Edits to a nanobody designed against a DUF3293 protein

The target is a DUF3293 domain-containing protein from an Opitutae bacterium, or possibly one domain of it. The site joins loops near its N-terminus and middle to the strands and helix near its C-terminus. All structures and effects described here come from structure prediction and may not reflect real binding.

Target: MNREYFKTIFLIPKIPEFWPVEFAIITANNPMDVKLPDQENDLRNQKLFDKIRDKVFLNIVGSSPDRSHQEHSFALTCSIQEAIQIGEEFEQRAVFYVREGMLKLIECSSSKSQEMGSFEDRLLLG

Starting nanobody: QVQLVESGGGLVQAGGSLRLSCAASGSISSFNIMGWYRQAPGKQRELVAVIPSGSYPYYADSVEGRSTISSDNAKNTVYLQLSSLKPEDTAVYYCNALRIDRRRRSEAYDYWGQGTQVTVSS

Structure prediction before any mutation:
Amino acid sequence: MNREYFKTIFLIPKIPEFWPVEFAIITANNPMDVKLPDQENDLRNQKLFDKIRDKVFLNIVGSSPDRSHQEHSFALTCSIQEAIQIGEEFEQRAVFYVREGMLKLIECSSSKSQEMGSFEDRLLLG
Amino acid sequence: QVQLVESGGGLVQAGGSLRLSCAASGSISSFNIMGWYRQAPGKQRELVAVIPSGSYPYYADSVEGRSTISSDNAKNTVYLQLSSLKPEDTAVYYCNALRIDRRRRSEAYDYWGQGTQVTVSS
């Protein structure tokens, strides 16, 4: 499991009053944690957006604690199985999943998960 | 500002055990996640074990079954027990804690200790 995942914070310009009971946080950026140029990552995220455009989602940024590394992501209302399928399609090592406010990291290839505590405790304005 | 101070490192024979301690200058219940990383000579720093607040620990594959992370809130201390030590475990071990300002939701504080050397002789 990539070690930087456990320190991820989530940035959003305005915090919604309510969150879905279950949702995933998924990016198409940096497949298998290989850093790509911004233009290539933007194209990958456009493809992900096109796939989910008719679903319920918000924009959100996954970020390192110092905000020096940021990945534009989507908070998407979906099942765990759908989250894993999308993560695999976009070559992501892992996706984040939230159920009833509790955040977990799911490794796409194995479906192994690790609890990470409260999602809202990692949510910052930005 | 929080300080993290590691202790318990040293020279140990292969197959031995060692307990590392990380004393925090403030309440450890305020951290979102605490844990241990290590850096061996010529390698990048790697995760060893983490304990997210209110959740069970995660262990890197290289130490699973040979390590236990625990905390003592009364002493504001996090421990890493290492057993069945191998020469490959030789590294500087660093304590780490993440605290997010929950009231303003504006800052994340990523605290690191100075590190403690563990050397495992064959």
């Amino acid at each position: 499991m990539n070690r930087e995942y456990f320190k991820t914070i989530f940035l959003i310009p305005k915090i919604p009053e309510f969150w879905p009971v279950e949702f995933a946080i998924i990016t198409a950026n940096n497949p298998m944690d290989v850093k790509l140029p911004d233009q290539e990552n933007d194209l990958r995220n456009q493809k992900l957006f096109d796939k989910i455009r008719d679903k319920v989602f918000l924009n959100i940024v996954g970020s390192s604690p110092d905000r020096s590394h940021q990945e534009h992501s989507f908070a998407l209302t979906c099942s765990i199985q759908e989250a894993i399928q999308i993560g695999e399609e976009f070559e992501q090592r892992a996706v984040f999943y939230v159920r009833e406010g509790m955040l977990k990291l799911i490794e796409c290839s194995s479906s192994k998960s690790q609890e990470m505590g409260s999602f809202e405790d990692r949510l910052l304005l930005g | 500002q929080v300080q993290l101070v590691e202790s318990g490192g040293g020279l140990v024979q292969a197959g031995g055990s060692l307990r590392l301690s990380c004393a925090a200058s403030g309440s450890i219940s305020s951290f979102n996640i605490m844990g241990w990383y290590r850096q061996a000579p010529g390698k990048q720093r790697e995760l060893v074990a983490v304990i997210p607040s209110g959740s069970y620990p995660y262990y890197a594959d290289s130490v699973e079954g040979r390590s236990t992370i625990s905390s003592d809130n009364a002493k504001n201390t996090v421990y890493l027990q290492l057993s069945s030590l191998k020469p490959e475990d030789t590294a500087v071990y660093y304590c780490n804690a993440l605290r997010i300002d929950r009231r303003r939701r504006s800052e994340a504080y990523d605290y690191w200790g100075q590190g403690t050397q563990v050397t495992v002789s064959s």

Numbering runs sequentially along each chain, without an antibody scheme. Edited residues belong to the binder, and the residues they contact belong to the target.

Round 1 applies Val50Pro, Ser55Thr and Leu98Arg to the starting design. Val50 packs on target Phe6, Ser55 grazes Gln114 and Glu115, and Leu98 rests against Lys7 and Pro65. With these edits, the binder's predicted hold loosens sharply, and no reliable pose emerges. Arginine beside target Lys7 may be repelled, and proline may disturb the binder's strand.

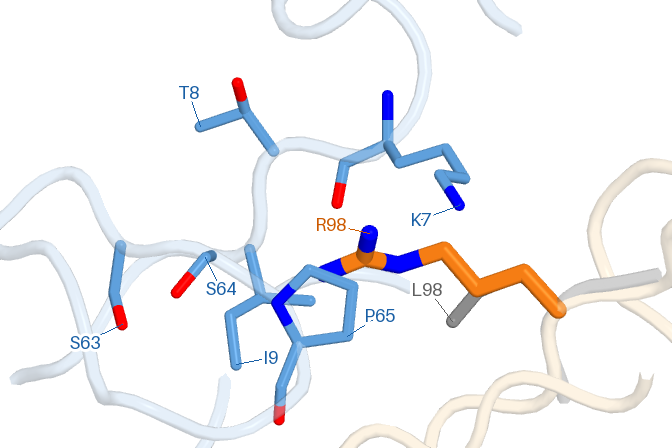
Leu98Arg overlaid on the earlier pose near target Lys7 and Pro65, with the old side chain gray, the new one orange and target residues blue. The close-ups each come from a single predicted structure, whose polar contacts are dashed; the description keeps to bonds found in a majority of the models.

Round 2 makes Val50Ile, Asn96Gly and Ser106His. Val50 touches target Phe6, Asn96 touches Lys7, and the backbone of Ser106 hydrogen-bonds to Arg67. Per the model, these edits probably lower affinity greatly. The binder cannot be placed with confidence, so the cause is unclear, though glycine has no side chain to offer Lys7.

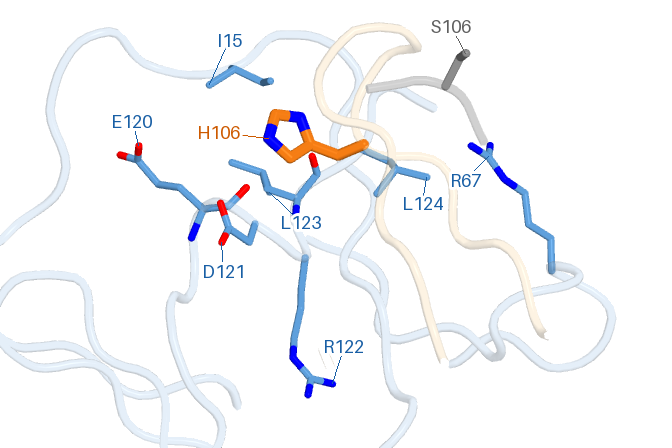
Ser106His overlaid on the earlier pose near target Arg67 and Leu124.

Round 3 makes Ile33Ala, Tyr56Phe and Pro57Thr. Ile33 packs on target Phe6, Tyr56 lies against Gln114 and Glu115 with a backbone hydrogen bond to the former, and Pro57 brushes Gln114. Relative to the best design so far, the variant is predicted to be a much poorer binder. Its pose is uncertain, but reduced nonpolar contact with Phe6 is one possible cost.

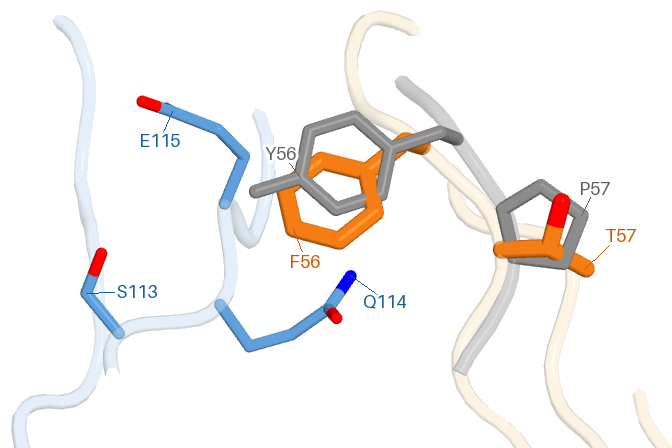
Tyr56Phe and Pro57Thr overlaid on the earlier pose near target Gln114 and Glu115.

Round 4 makes Ser55Gly, Tyr56Ser and Tyr58Asp. The first two positions face target Gln114 and Glu115, while Tyr58 packs on Phe6 and Gln114. The edits produce far looser predicted binding. Gly55 grazes Glu115 through Gly117, and Ser56 keeps the backbone bond but loses the tyrosine's packing. Asp58 still reaches both partners, but a small carboxylate is probably a poor match for the ring of Phe6.

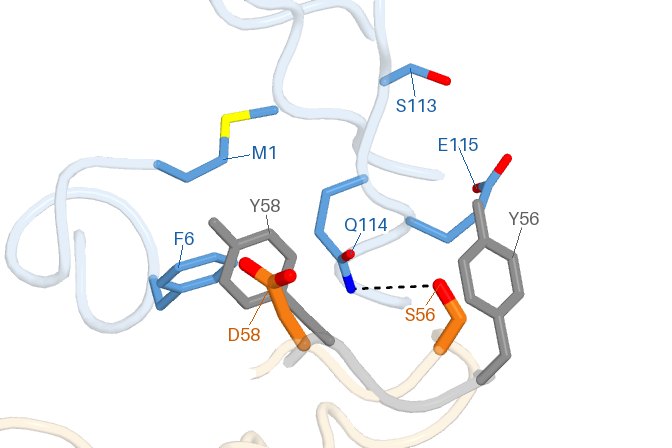
Tyr58Asp and Tyr56Ser beside target Phe6, Gln114 and Glu115.

Round 5 makes Pro57His and Arg105Phe. Pro57 only skims target Gln114, whereas Arg105 hydrogen-bonds to the backbone of Glu120 and Leu123 and pairs its main chain with Leu125. With this pair, the modelled hold loosens greatly, leaving no dependable pose. Phenylalanine cannot donate arginine's side-chain hydrogen bonds, which may explain the loss.

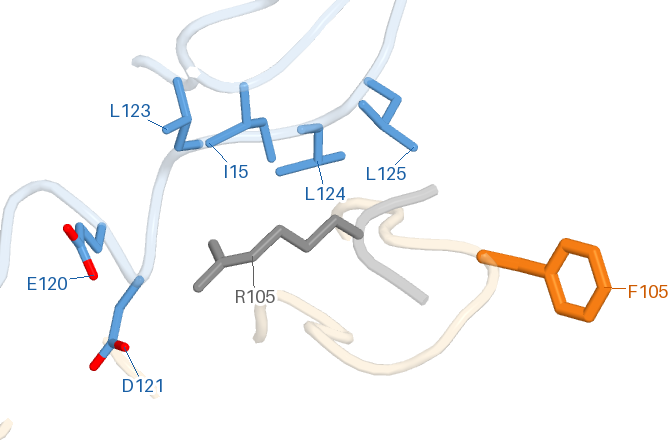
Arg105Phe overlaid on the earlier pose near target Glu120, Leu123 and Leu125.

Round 6 makes Ser53Arg and Tyr58Trp. Ser53 has only slight contact with target Gly117, and Tyr58 packs on Phe6 and Gln114. Per the model, the pair probably boosts affinity, and both edits are carried forward. Arg53 forms a salt bridge with Asp121, and Trp58 presents a broader ring to the same partners. Binder Asn96 also gains a hydrogen bond to Lys7. The added charge pair and the larger aromatic surface may each contribute.

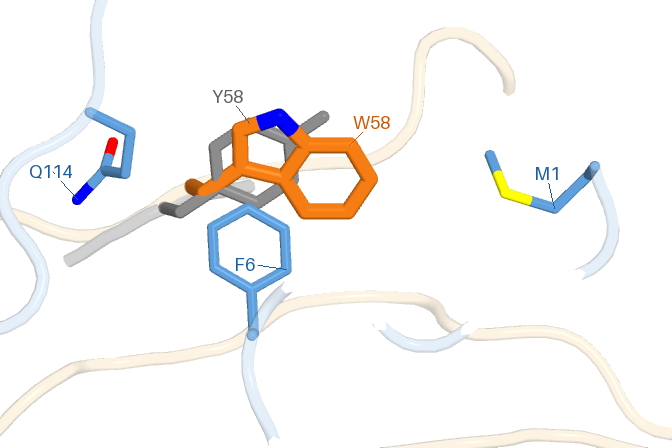
Tyr58Trp beside target Met1, Phe6 and Gln114.

Round 7 makes Tyr56Asn, Trp58Glu, Leu98Arg and Asp110Gly. Tyr56 and Trp58 cover target Gln114, Glu115 and Phe6, Leu98 packs on Lys7 and Pro65, and Asp110 forms a salt bridge with Lys7. The variant is predicted to be a far poorer binder than the best design so far and has no convincing pose. It removes two rings and trades a negative charge near Lys7 for a positive one, any of which could matter.

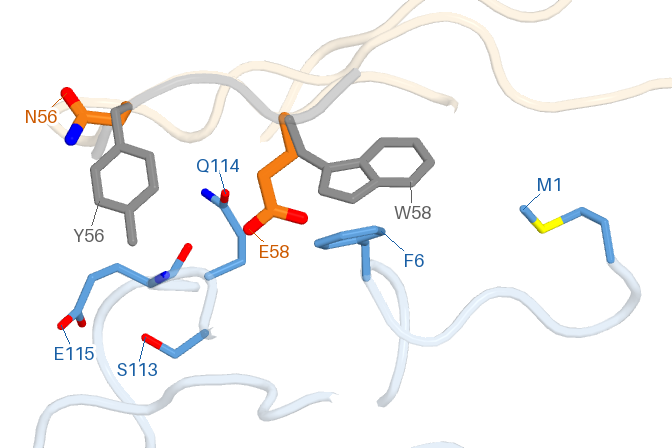
Trp58Glu and Tyr56Asn overlaid on the earlier pose near target Phe6, Gln114 and Glu115.

Round 8 makes Met34Leu, Ser55Gly and Tyr56Ser. Met34 has no consistent target contact, Ser55 now hydrogen-bonds to the backbone of Glu115, and Tyr56 lies against Gln114 and Glu115. The edits produce tighter predicted binding, and all three are kept. Ser56 adds a second hydrogen bond to Gln114 and pairs its backbone with Glu115, while binder Ile33 shifts from Phe6 to Lys7. Smaller residues may let CDR2 settle against the target strand. Gly55 and Ser56 also appear in round 4, which points toward Asp58 as the liability there, although the designs differ elsewhere too.

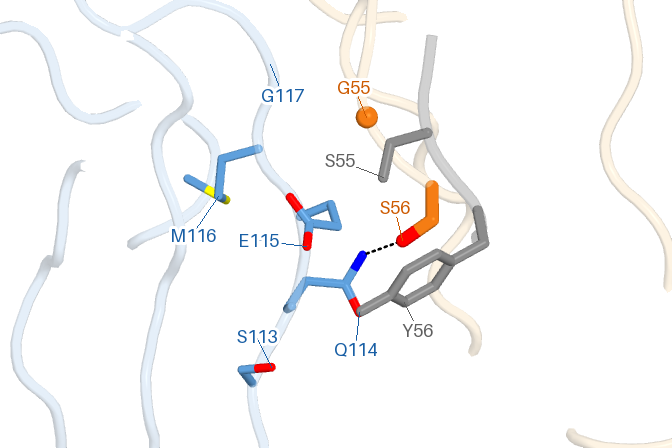
Tyr56Ser and Ser55Gly beside target Gln114, Glu115 and Met116.

Round 9 makes Gly54Leu, Ser56Leu, Leu98Met and Asp110Ser. Gly54 grazes target Met102 and Gly117, Ser56 bonds to Gln114 and Glu115, Leu98 packs on Lys7 and Pro65, and Asp110 pairs with Lys7. With these edits, the expected hold loosens markedly, and the pose is unresolved. The leucines may crowd CDR2, and serine cannot sustain the salt bridge.

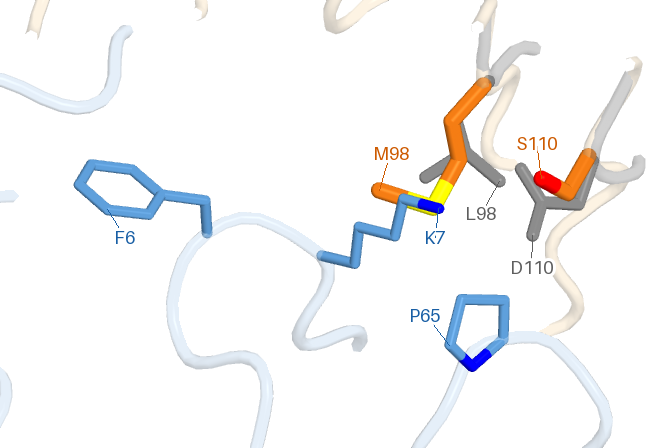
Leu98Met and Asp110Ser overlaid on the earlier pose near target Lys7 and Pro65.

Round 10 makes Ile33Arg, Gly54Pro and Ser106Gly. Ile33 packs on target Lys7, Gly54 lies near Met102 and Gly117, and Ser106 hydrogen-bonds to Arg67 and the Leu125 backbone. Per the model, affinity probably falls steeply. No trustworthy pose is available, but arginine may repel Lys7, and proline may forbid a turn that glycine allows.

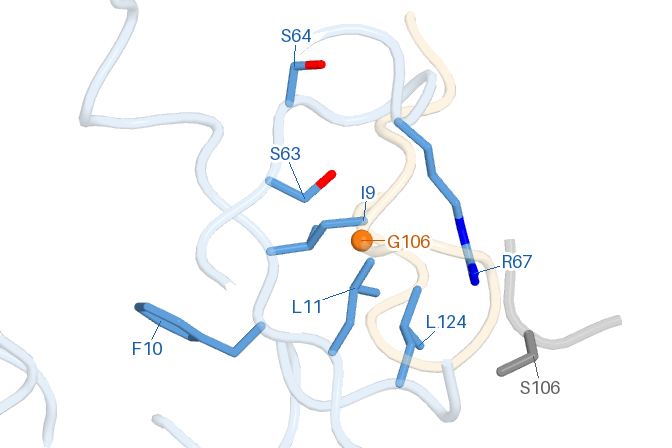
Ser106Gly overlaid on the earlier pose near target Arg67 and Leu124.

Round 11 makes Arg53Asn, Ser56Tyr, Pro57Val and Arg102Lys. Arg53 pairs with target Asp121, Ser56 bonds to Gln114 and Glu115, and Pro57 brushes Gln114. Arg102 packs on Glu120, Asp121 and Leu124 and bonds to the backbone of Glu120 and Leu123. Relative to the best design so far, this is predicted to be a much poorer binder. Lys102 forms a salt bridge with Asp121 and the Val57 backbone bonds to Gln114, but these apparently fail to offset the lost Arg53 bridge and Ser56 hydrogen bonds.

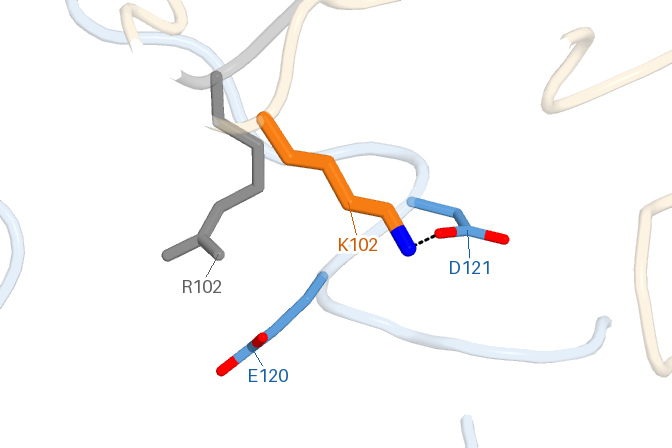
Arg102Lys beside target Glu120 and Asp121, with the old binder overlaid on the new pose.

Round 12 makes Ser56Tyr, Arg102Lys and Ser106Gly. Ser56 bonds to target Gln114 and Glu115, Arg102 to the backbone of Glu120 and Leu123, and Ser106 to Arg67 and Leu125. The edits produce looser predicted binding. Lys102 preserves the arginine's hydrogen bonds. Tyr56 and Gly106 keep only their backbone bonds to Gln114 and Arg67, respectively, so the two serine replacements seem the likelier cause.

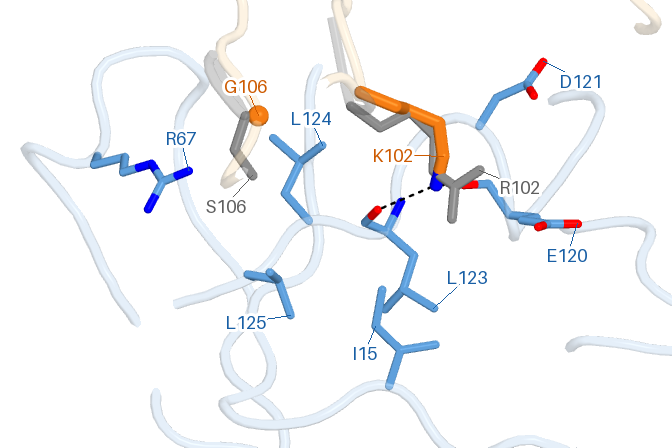
Arg102Lys and Ser106Gly beside target Arg67, Glu120, Leu123 and Leu125.

Round 13 makes Pro52Met, Arg99Leu, Arg102Lys and Ser106Thr. Pro52 packs on target Met116, Arg99 has no lasting contact, Arg102 lies against Glu120, Asp121, Leu123 and Leu124, and Ser106 bonds to Arg67 and Leu125. With these edits, the predicted hold tightens, and all four are carried forward. Met52 reaches Phe6 and Gln114 as well as Met116, plausibly filling the space between them. Lys102 pairs with Asp121, and binder Arg105 takes over the bonds to the Glu120 and Leu123 backbone. Thr106 keeps only the Arg67 bond. No single edit can be credited.

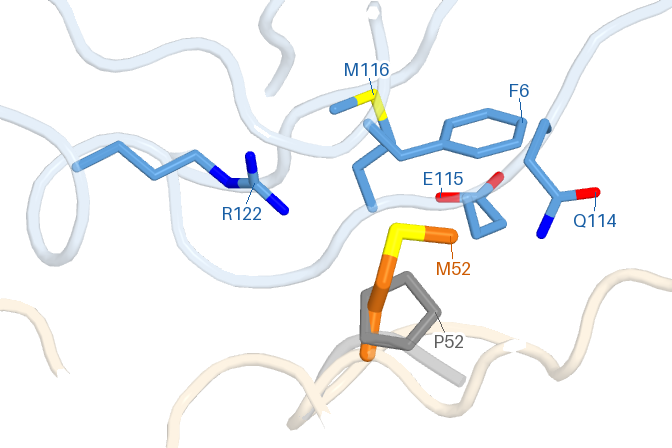
Pro52Met beside target Phe6, Gln114 and Met116.

Round 14 makes Asn32Lys, Trp58Lys, Glu107Lys and Asp110Asn. Asn32 and Glu107 lightly touch target Asp121 and Leu124, respectively, while Trp58 packs on Phe6 and Gln114 and Asp110 pairs with Lys7. Per the model, these edits probably lower affinity greatly, and the binder finds no well-supported pose. Losing both the ring at Phe6 and the charge at Lys7 is a plausible reason.

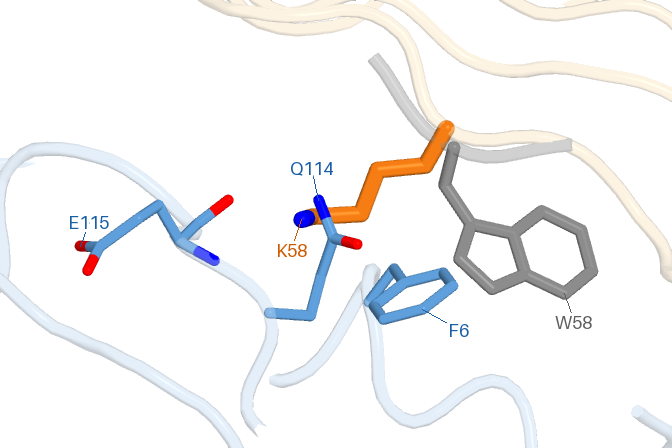
Trp58Lys overlaid on the earlier pose near target Phe6 and Gln114.

Round 15 makes Val50Ala, Arg53Thr, Arg105Met and Glu107Val. Val50, Arg53 and Glu107 now only graze the target, near Phe6, Asp121 and Leu124 respectively, whereas Arg105 bonds to the backbone of Glu120, Leu123 and Leu125. The variant is expected to be a far poorer binder than the best design so far. Its placement is unreliable, but methionine's lack of side-chain hydrogen-bond donors is a likely factor.

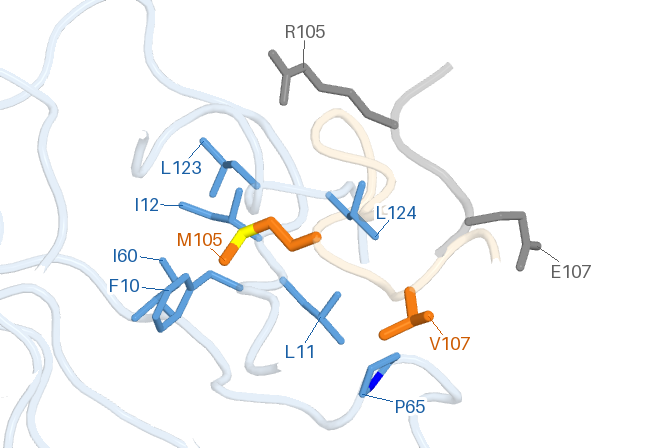
Arg105Met and Glu107Val overlaid on the earlier pose near target Leu123 and Leu124.

Round 16 makes Gly54Val, Gly55Gln and Arg105Leu. The glycines skim target Met102 and Glu115 through Gly117, and Arg105 bonds to Glu120, Leu123 and Leu125. The edits produce much looser predicted binding. Leu105 packs on Ile15 and Leu125 and keeps the main-chain pairing, but loses the other bonds. Val54 makes no steady contact, Gln55 packs on Glu115 and Gly117, and binder Ser56 loses two hydrogen bonds. The added bulk may push CDR2 off the target strand.

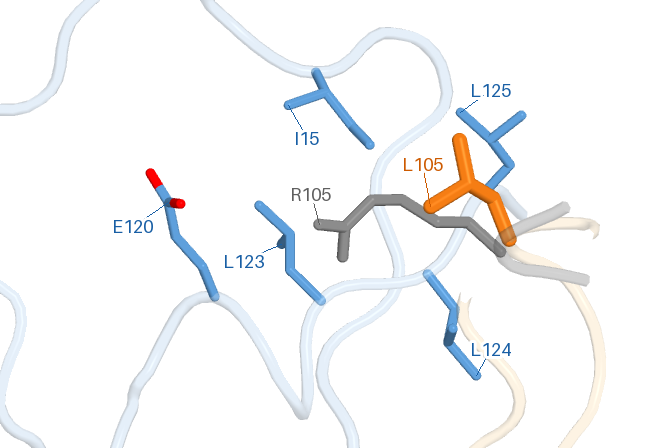
Arg105Leu beside target Ile15, Glu120, Leu123 and Leu125.

The best design overall is that of round 13, which also carries the edits of rounds 6 and 8. It is predicted to bind far better than the starting design, with a confidently modelled interface.

Final nanobody: QVQLVESGGGLVQAGGSLRLSCAASGSISSFNILGWYRQAPGKQRELVAVIMRGGSPWYADSVEGRSTISSDNAKNTVYLQLSSLKPEDTAVYYCNALLIDKRRRTEAYDYWGQGTQVTVSS

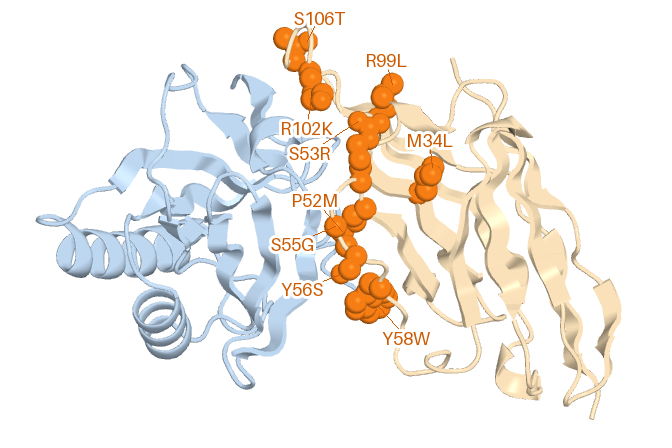
The final complex, with the target pale blue, the binder pale orange and side chains that differ from the start as orange spheres.

Because edits come in groups, the preferences at individual positions are inferences. The predictions favor nonpolar cover for target Phe6 from binder Leu47, Met52 and a large aromatic at 58. Along target Gln114 to Gly117, they favor glycines at binder positions 54 and 55 and a small hydrogen-bonding serine at 56. Target Lys7 suits a salt bridge from Asp110, a hydrogen bond from Asn96 and packing from Ile33 and Leu98.

Near the target's C-terminus, the predictions favor binder Ile100 packed on Ile9, Arg122 and Leu124, positive side chains at 53 and 102 near Asp121, and Arg105 bonding to the exposed backbone. Serine or threonine suits binder position 106, whose backbone meets target Arg67. The predictions disfavor charged residues at 58, added bulk at 54 to 56, nonpolar replacements for Arg105, and either a new positive charge or the loss of Asp110 beside target Lys7.